Client: The target is a metal transporter from Bacteroidales.

Target sequence: MKSILIVEDDITFGMMLKTWLSKKGFQVSSVSTIARAQKYIEVQTVDLILSDLRLPDQEGIDLLKWMNKEQIAIPLIIMTGYADIQSAVQAIKLGAGDI

Starting nanobody, numbered sequentially: QVQLQESGGGLVQAGGSLRLSCAASERISDRFAVGWFRQGPGKEREFAAAIILADGSTYYADSVKGRFTISRDNDKNTVYLQMNSLKPDDTAVYYCAAALIFLVRGDKITLFPDYWGQGTQVTVSS

The two are predicted to dock like this:
Amino acid sequence: MKSILIVEDDITFGMMLKTWLSKKGFQVSSVSTIARAQKYIEVQTVDLILSDLRLPDQEGIDLLKWMNKEQIAIPLIIMTGYADIQSAVQAIKLGAGDI
Amino acid sequence: QVQLQESGGGLVQAGGSLRLSCAASERISDRFAVGWFRQGPGKEREFAAAIILADGSTYYADSVKGRFTISRDNDKNTVYLQMNSLKPDDTAVYYCAAALIFLVRGDKITLFPDYWGQGTQVTVSS
Repeated sequence: MKSILIVEDDITFGMMLKTWLSKKGFQVSSVSTIARAQKYIEVQTVDLILSDLRLPDQEGIDLLKWMNKEQIAIPLIIMTGYADIQSAVQAIKLGAGDI
Repeated sequence: QVQLQESGGGLVQAGGSLRLSCAASERISDRFAVGWFRQGPGKEREFAAAIILADGSTYYADSVKGRFTISRDNDKNTVYLQMNSLKPDDTAVYYCAAALIFLVRGDKITLFPDYWGQGTQVTVSS
């Protein structure tokens, strides 16, 4: 069972992604800030992270920098605005395949 | 709509250097990752290098690491690929690409490009 963490502050988009990925057989959790994502990763197994580039507290790139510094090699997909859901799904399939 | 145009390709002797440019038709948003792909004779198109515009971090395929350097200008309209210590195996059409979605794992990146350039030929003679 592969676990996906969504880091997205848009509640509607986050719920759409969570619902869609859960139907595909993933265990999905979502958080709205980089700080909450960091706490989650420290105590939960995560196989793939989907993060928006811009978040209320920090940027998705800052999560990447933190993960590199902590030597956490979880695949991270950055979803910059305007990316459509089909492109995100394609990236998730590849990222999950790399787990 | 972003239009990408590569330039700087040509014929060079092994051990030589070339600098490729990827000019965008308008300012490239920091939301993009920009990369270079290449397709050699009889080969599949492969990733060479990328830069995440938001923070300037760079990624390289193992086959070019240490020889190629990706960079951008301050106005973010142009991305460069400096290619040093060129080998005949570097012979390929080089494509610039820009992506709004990208996957990072450790020191590796995968782009899902939204825009592609036309390509520029690099030929490295022995």

Consultant: All structures and binding effects discussed here are inferred by computation, not observed in experiments.

Client: What does R31N+L103Y+R105K do to the nanobody?

Consultant: Arg31 in CDR1 starts against the target's Leu53 and Thr80. In CDR3, Leu103 meets target Pro75, Leu76, Ile77 and Gly95, and Arg105 also meets Pro75. The mutant ranks far worse than the start, which remains our reference. No reliable binding geometry emerges, so contacts cannot tell us which change is responsible.

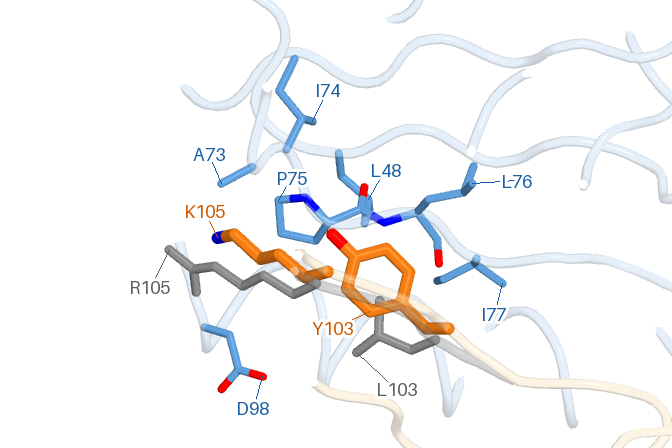
L103Y+R105K is overlaid on the reference pose near target Pro75, Leu76 and Ile77, with old side chains gray, new ones orange and target residues blue. The close-ups each come from a single predicted structure, whose polar contacts are dashed; a bond that most other predictions lack is treated as absent in the text.

Client: And R31A+I101Q+F112L?

Consultant: Arg31 hydrogen-bonds through its backbone to target Thr80. In CDR3, Ile101 rests against target Ile77, Ser87, Ala88 and Ala91, and Phe112 against Ala91 and Leu94. This combination underperforms in silico. Ala31 retains only Thr80, Gln101 meets Met79 and Ser87, and Leu112 keeps the same partners. Reduced packing may contribute, though no change is isolated.

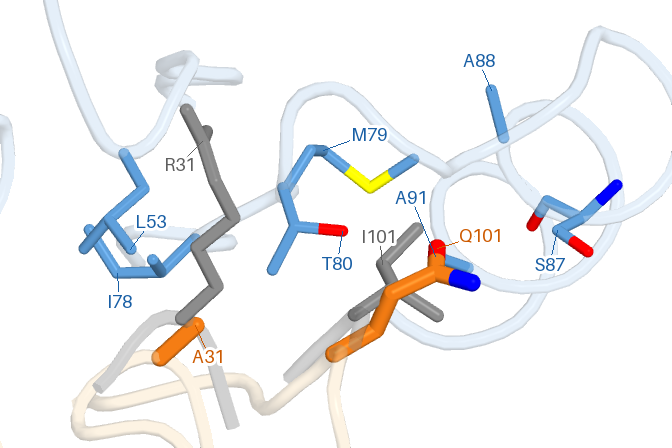
R31A+I101Q is shown with target Leu53, Met79, Thr80 and Ser87.

Client: How does Y59E+F102I+F112M fare?

Consultant: Tyr59 in CDR2 grazes target Leu64. Phe102 in CDR3 pairs backbones with target Ile78 and lies against Ile78 and Thr80, while Phe112 covers Ala91 and Leu94. The predicted loss is large, and the nanobody cannot be placed dependably. Removing these aromatic rings together may cost too much packing.

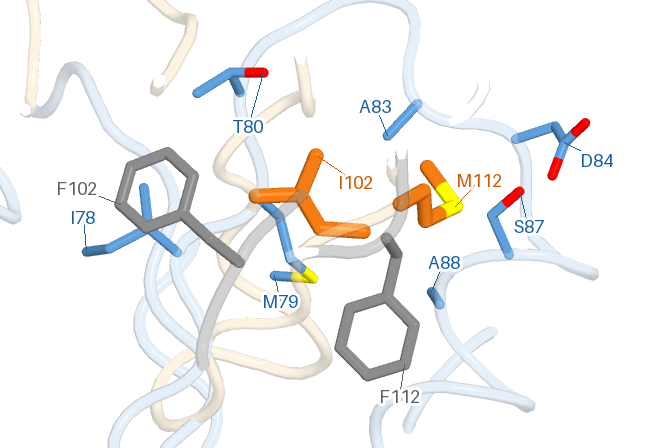
F102I+F112M is superimposed on the reference pose beside target Ile78, Thr80 and Ser87.

Client: What about R105Q alone?

Consultant: Arg105 leans on target Pro75. Glutamine is favored by the calculation, so this mutant becomes the reference. Gln105 keeps Pro75 and adds a hydrogen bond to the backbone of target Ala73, while binder Phe102 gains target Ile61. A shorter, neutral amide plausibly suits the exposed backbone of this target loop.

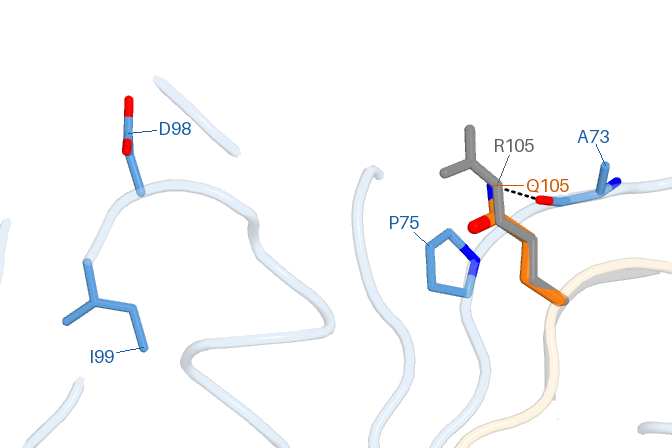
R105Q appears beside target Ala73 and Pro75.

Client: With Gln105 in place, what comes of Y59F+I101L?

Consultant: Tyr59 skims target Leu64, and Ile101 now sits among target Met79, Ala83, Ser87 and Ala88. The pair ranks worse. Phe59 has no persistent partner, and Leu101 retains just Met79 and Ser87. Leucine branches farther from the backbone than isoleucine and may fit less well, but losing the tyrosine hydroxyl could also matter.

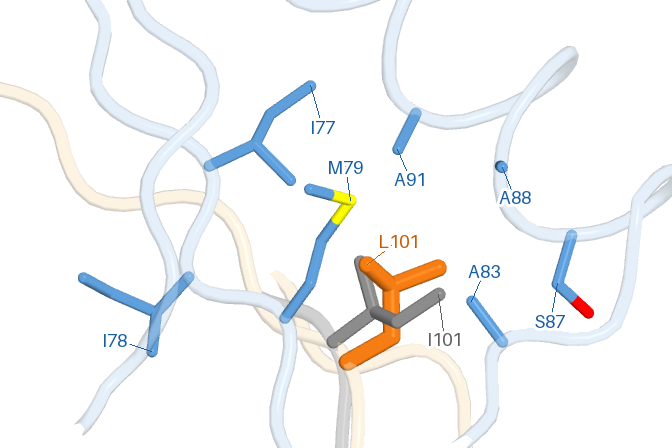
I101L is drawn among target Met79, Ala83, Ser87 and Ala88.

Client: What happens with D55I?

Consultant: Asp55 in CDR2 lies against Ile61 and Lys65 on a target helix. The change brings a predicted loss. Ile55 touches the same residues, while binder Phe102 loses Ile61. A negative side chain probably complements the positive lysine in a way that a hydrocarbon cannot.

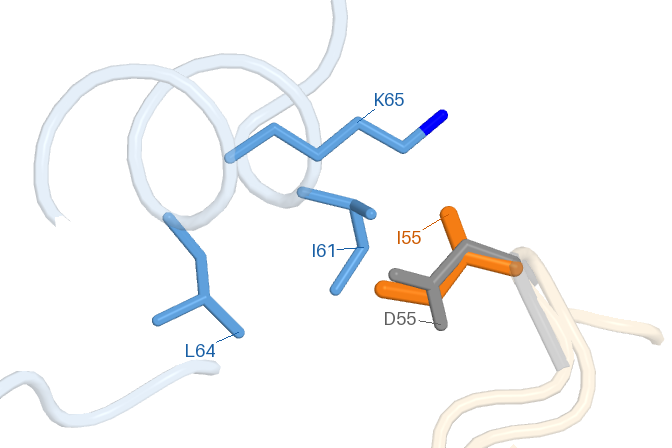
D55I is shown facing target Ile61, Leu64 and Lys65.

Client: And G56D+A99S+D114R?

Consultant: Gly56 in CDR2 and Ala99 in CDR3 make no lasting target contact, and Asp114 in CDR3 only brushes target Asp84. This mutant outperforms the reference in silico, and all three changes carry forward. Asp56 and Ser99 still lack steady partners, while Arg114 lightly touches target Tyr82, Ala83 and Asp84. Relieving repulsion near Asp84 may help, but the contacts explain little: binder Arg31 also approaches the like-charged target Arg54, and Phe102 loses target Ile61.

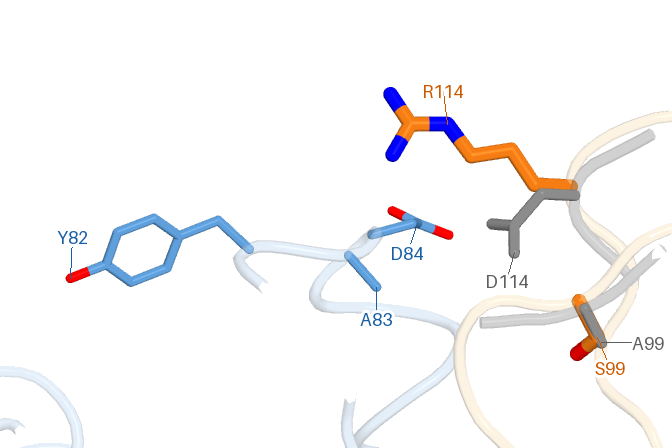
A99S+D114R is drawn with target Tyr82, Ala83 and Asp84.

Client: From that reference, how does Y59Q+L100Y+R114D do?

Consultant: Tyr59 and Arg114 make the light contacts already described, and Leu100 in CDR3 hydrogen-bonds through its backbone to target Thr80. The calculation strongly disfavors the mutant. Tyr100 keeps the backbone pairing and spreads over target Thr80, Tyr82 and Ala83, while Gln59 finds no stable partner. Asp114 sits near target Asp84, suggesting repulsion. Binder Asp55 also loses target Lys65, and Gln105 its bond to Ala73, so the cause may be shared.

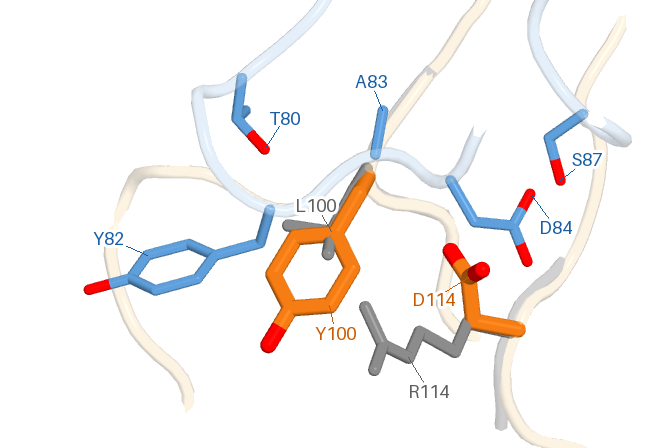
L100Y+R114D appears with target Thr80, Tyr82, Ala83 and Asp84.

Client: What does L103P do?

Consultant: Leu103 nestles among target Pro75, Ile77, Leu94 and Gly95. Proline ranks far worse, with no trustworthy bound arrangement. It may fill this site poorly, and its ring could distort the stretch where binder Phe102 and Val104 pair backbones with target Ile78 and Leu76.

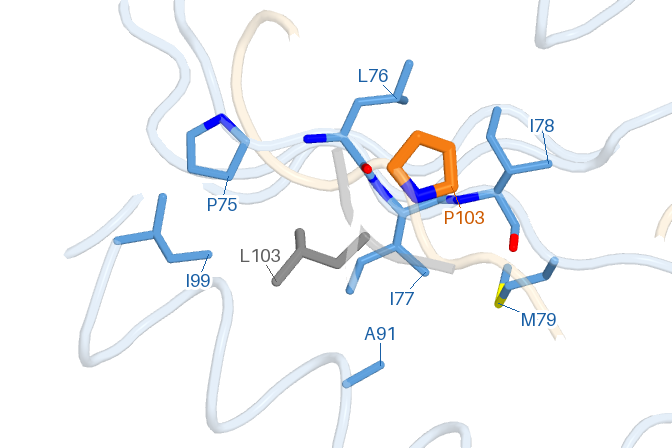
L103P is overlaid on the reference pose near target Pro75, Leu76, Ile77 and Ile78.

Client: And L103F at the same position?

Consultant: This replaces the same leucine, between the target's strand and helix. The result is a large predicted loss. Phe103 reaches the same partners, so the contacts alone give no explanation. My inference is that the site needs leucine's size and shape, and that being hydrophobic is not enough.

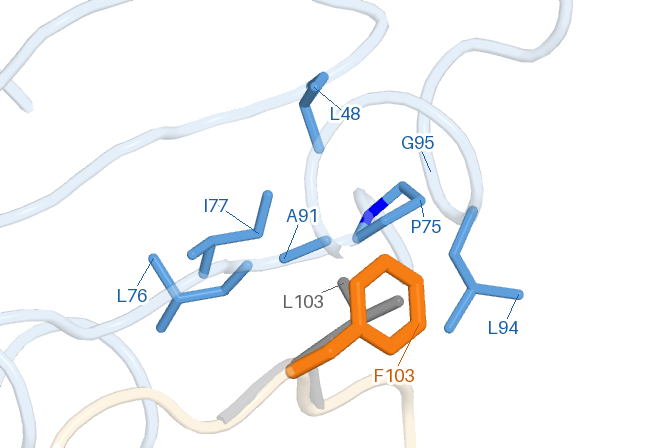
L103F is shown among target Pro75, Ile77, Leu94 and Gly95.

Client: How about D55V+I101L+F112L?

Consultant: In this reference, Asp55 forms a salt bridge with target Lys65. Ile101 contacts target Ile77, Met79, Ser87, Ala88 and Ala91, and Phe112 meets Gln90 and Ala91. The mutant underperforms badly in silico and yields no convincing complex. Valine cannot make the salt bridge, which may compound an altered fit at the other two sites.

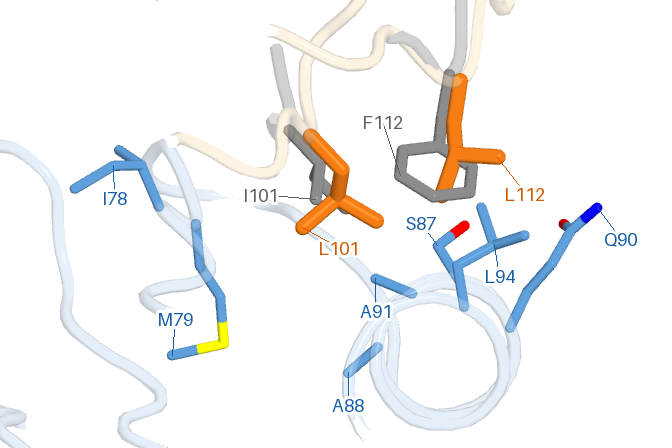
I101L+F112L is drawn with target Met79, Ser87, Gln90 and Ala91.

Client: What is predicted for F102I+R114W?

Consultant: Phe102 lies along target Ile78, and Arg114 sits at the edge of the target loop carrying Asp84. The pair is disfavored by the calculation. Ile102 preserves both packing and backbone pairing with Ile78, and Trp114 settles against Ala83 and Asp84. The cost could come from losing the ring at 102, the positive charge at 114, or both.

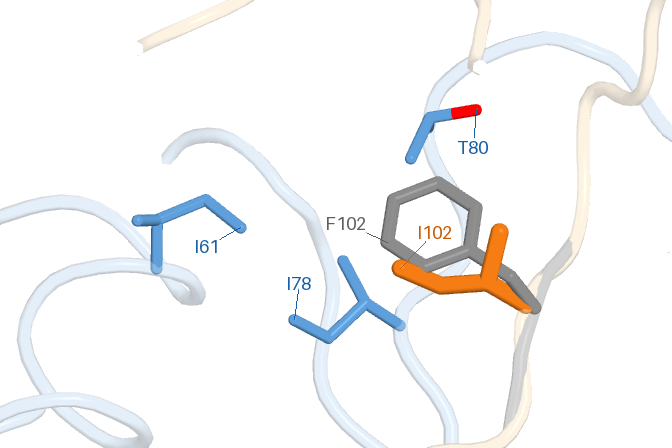
F102I appears beside target Ile61, Ile78 and Thr80.

Client: And D55I+F102Y?

Consultant: Asp55 touches target Ile61 and pairs its charge with Lys65, while Phe102 engages target Ile78. This mutant ranks worse. Ile55 keeps its neighbors without the salt bridge. Tyr102 holds Ile78 and adds Ile61, which binder Ile52 loses. Since D55I alone also underperforms, the missing charge may be sufficient explanation, leaving tyrosine's effect uncertain.

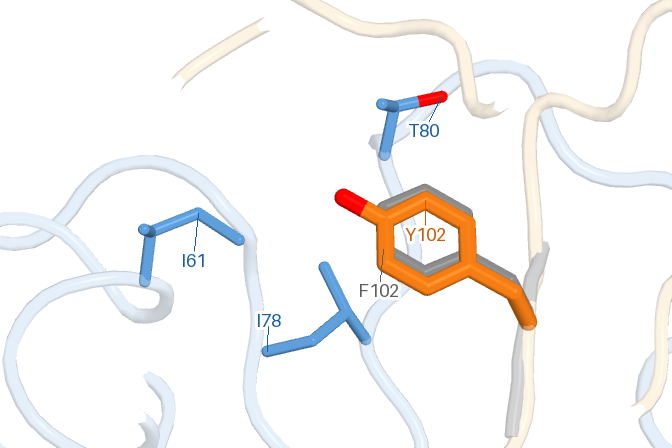
F102Y is shown with target Ile61, Ile78 and Thr80.

Client: What does F112N do by itself?

Consultant: Phe112 covers Gln90 and Ala91 on a target helix. Asparagine underperforms in silico. Asn112 touches target Leu94 instead, and binder Ile101 loses Ser87 and Ala88, although Leu103 gains target Leu76. The broad nonpolar ring probably helps seat this part of CDR3 against the helix.

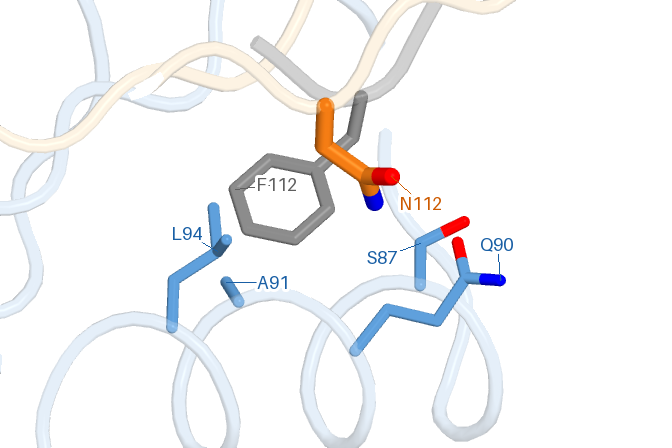
F112N is drawn against target Ser87, Gln90, Ala91 and Leu94.

Client: How does A54I compare?

Consultant: The binder's Ala54, in CDR2, makes glancing contact with target Leu53 and Ile61. The mutant ranks about level, so the reference stays. Ile54 rests against target Leu53, Glu59 and Ile61, and binder Val104 adds packing with target Leu76. There seems to be room for a larger side chain, but extra contact need not bring a predicted gain.

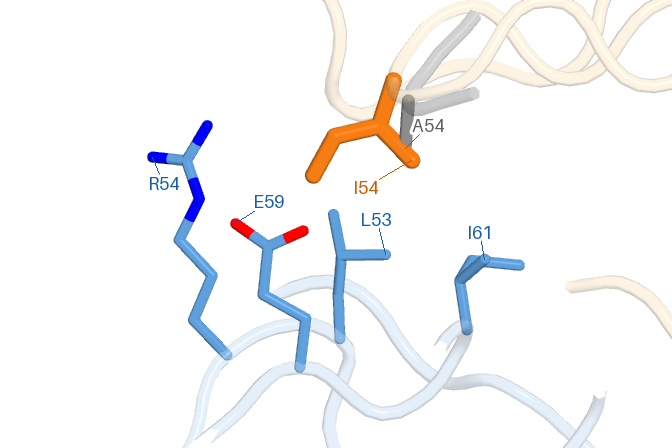
A54I appears with target Leu53, Arg54, Glu59 and Ile61.

Client: What about L100W+F112L?

Consultant: Leu100 bonds through its backbone to target Thr80, and Phe112 lies over target Gln90 and Ala91. Together the changes give a predicted loss. Trp100 keeps that bonding and reaches target Gly81 and Tyr82, while Leu112 adds Leu94. However, binder Ile101 loses target Ala88, and binder Thr110 loses Leu94. The new contacts may come at the expense of neighboring ones.

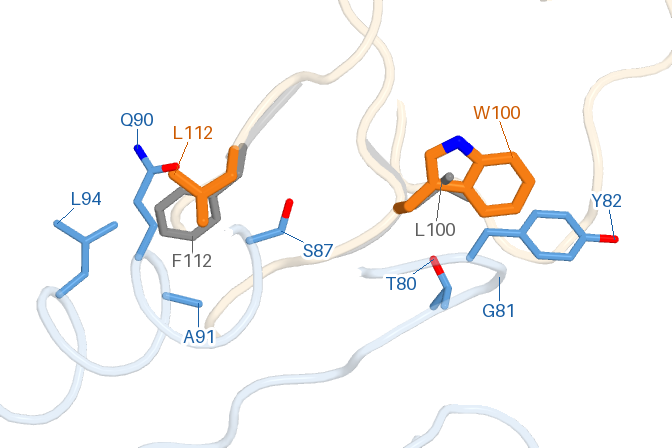
L100W+F112L is shown with target Thr80, Tyr82, Gln90, Ala91 and Leu94.

Client: And I101T+G106S?

Consultant: Ile101 is surrounded by target Ile77, Met79, Ser87, Ala88 and Ala91, while Gly106 in CDR3 just reaches target Asn68. The calculation favors this mutant, which becomes the reference. Thr101 keeps Ser87 and hydrogen-bonds to target Asp84, and Ser106 only grazes Asn68 and Ala73. Binder Leu100, Phe102 and Phe112 gain target Asp84, Ile61 and Ser87, respectively. Threonine branches like isoleucine but offers a hydroxyl, which may suit this polar edge, though its effect cannot be separated from serine's.

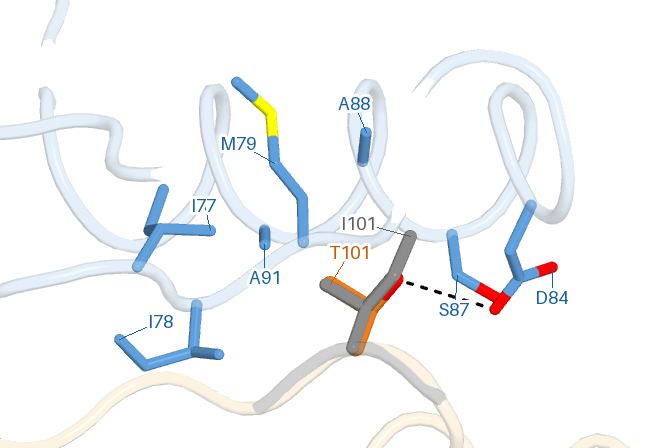
I101T is drawn among target Met79, Asp84, Ser87 and Ala88.

Client: Which design is best overall?

Consultant: That last mutant, which carries G56D+A99S+I101T+R105Q+G106S+D114R. It ranks far better than the start, and its interface is predicted with confidence.

Final sequence: QVQLQESGGGLVQAGGSLRLSCAASERISDRFAVGWFRQGPGKEREFAAAIILADDSTYYADSVKGRFTISRDNDKNTVYLQMNSLKPDDTAVYYCAASLTFLVQSDKITLFPRYWGQGTQVTVSS

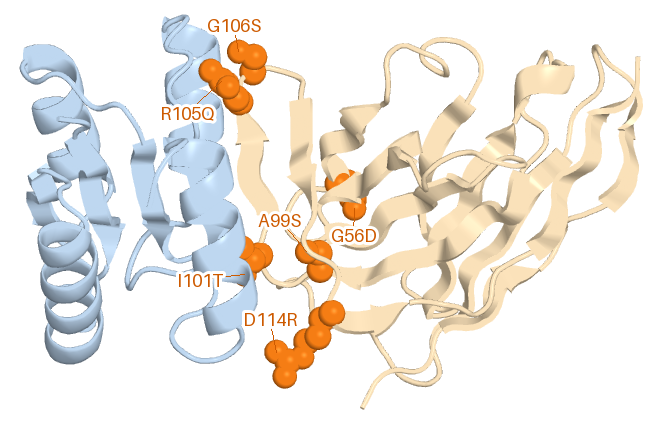
The final complex shows the target in pale blue and the binder in pale orange, with side chains that differ from the start as orange spheres.

Client: So what does this target want from a binder?

Consultant: The predictions favor a CDR3 that runs along the target's strand, with Phe102 and Val104 pairing backbones with target Ile78 and Leu76 and their nonpolar side chains meeting Ile61 and Leu64. Between them, leucine is preferred at 103. Nearby, aromatic Phe112 covers the target helix around Ala91, while Arg31, Ile52, Leu100 and Thr110 add supporting contacts.

Around that core, the calculation favors matched polar groups: a negative Asp55 for target Lys65, a neutral Gln105 for the backbone of target Ala73, and a hydroxyl at 101 and positive charge at 114 for target Asp84. Arg114 ends up forming a salt bridge there, along with a hydrogen bond to the backbone of target Ala83. The preferences at 101 and 114 are less certain because both arrive with other changes.

The predictions argue against proline or phenylalanine at 103, isoleucine at 55 and asparagine at 112. More tentatively, they disfavor large aromatics at 100, leucine at 101 or 112, and isoleucine at 102. Overall, they favor matching shape, charge and hydrogen bonds over adding bulk.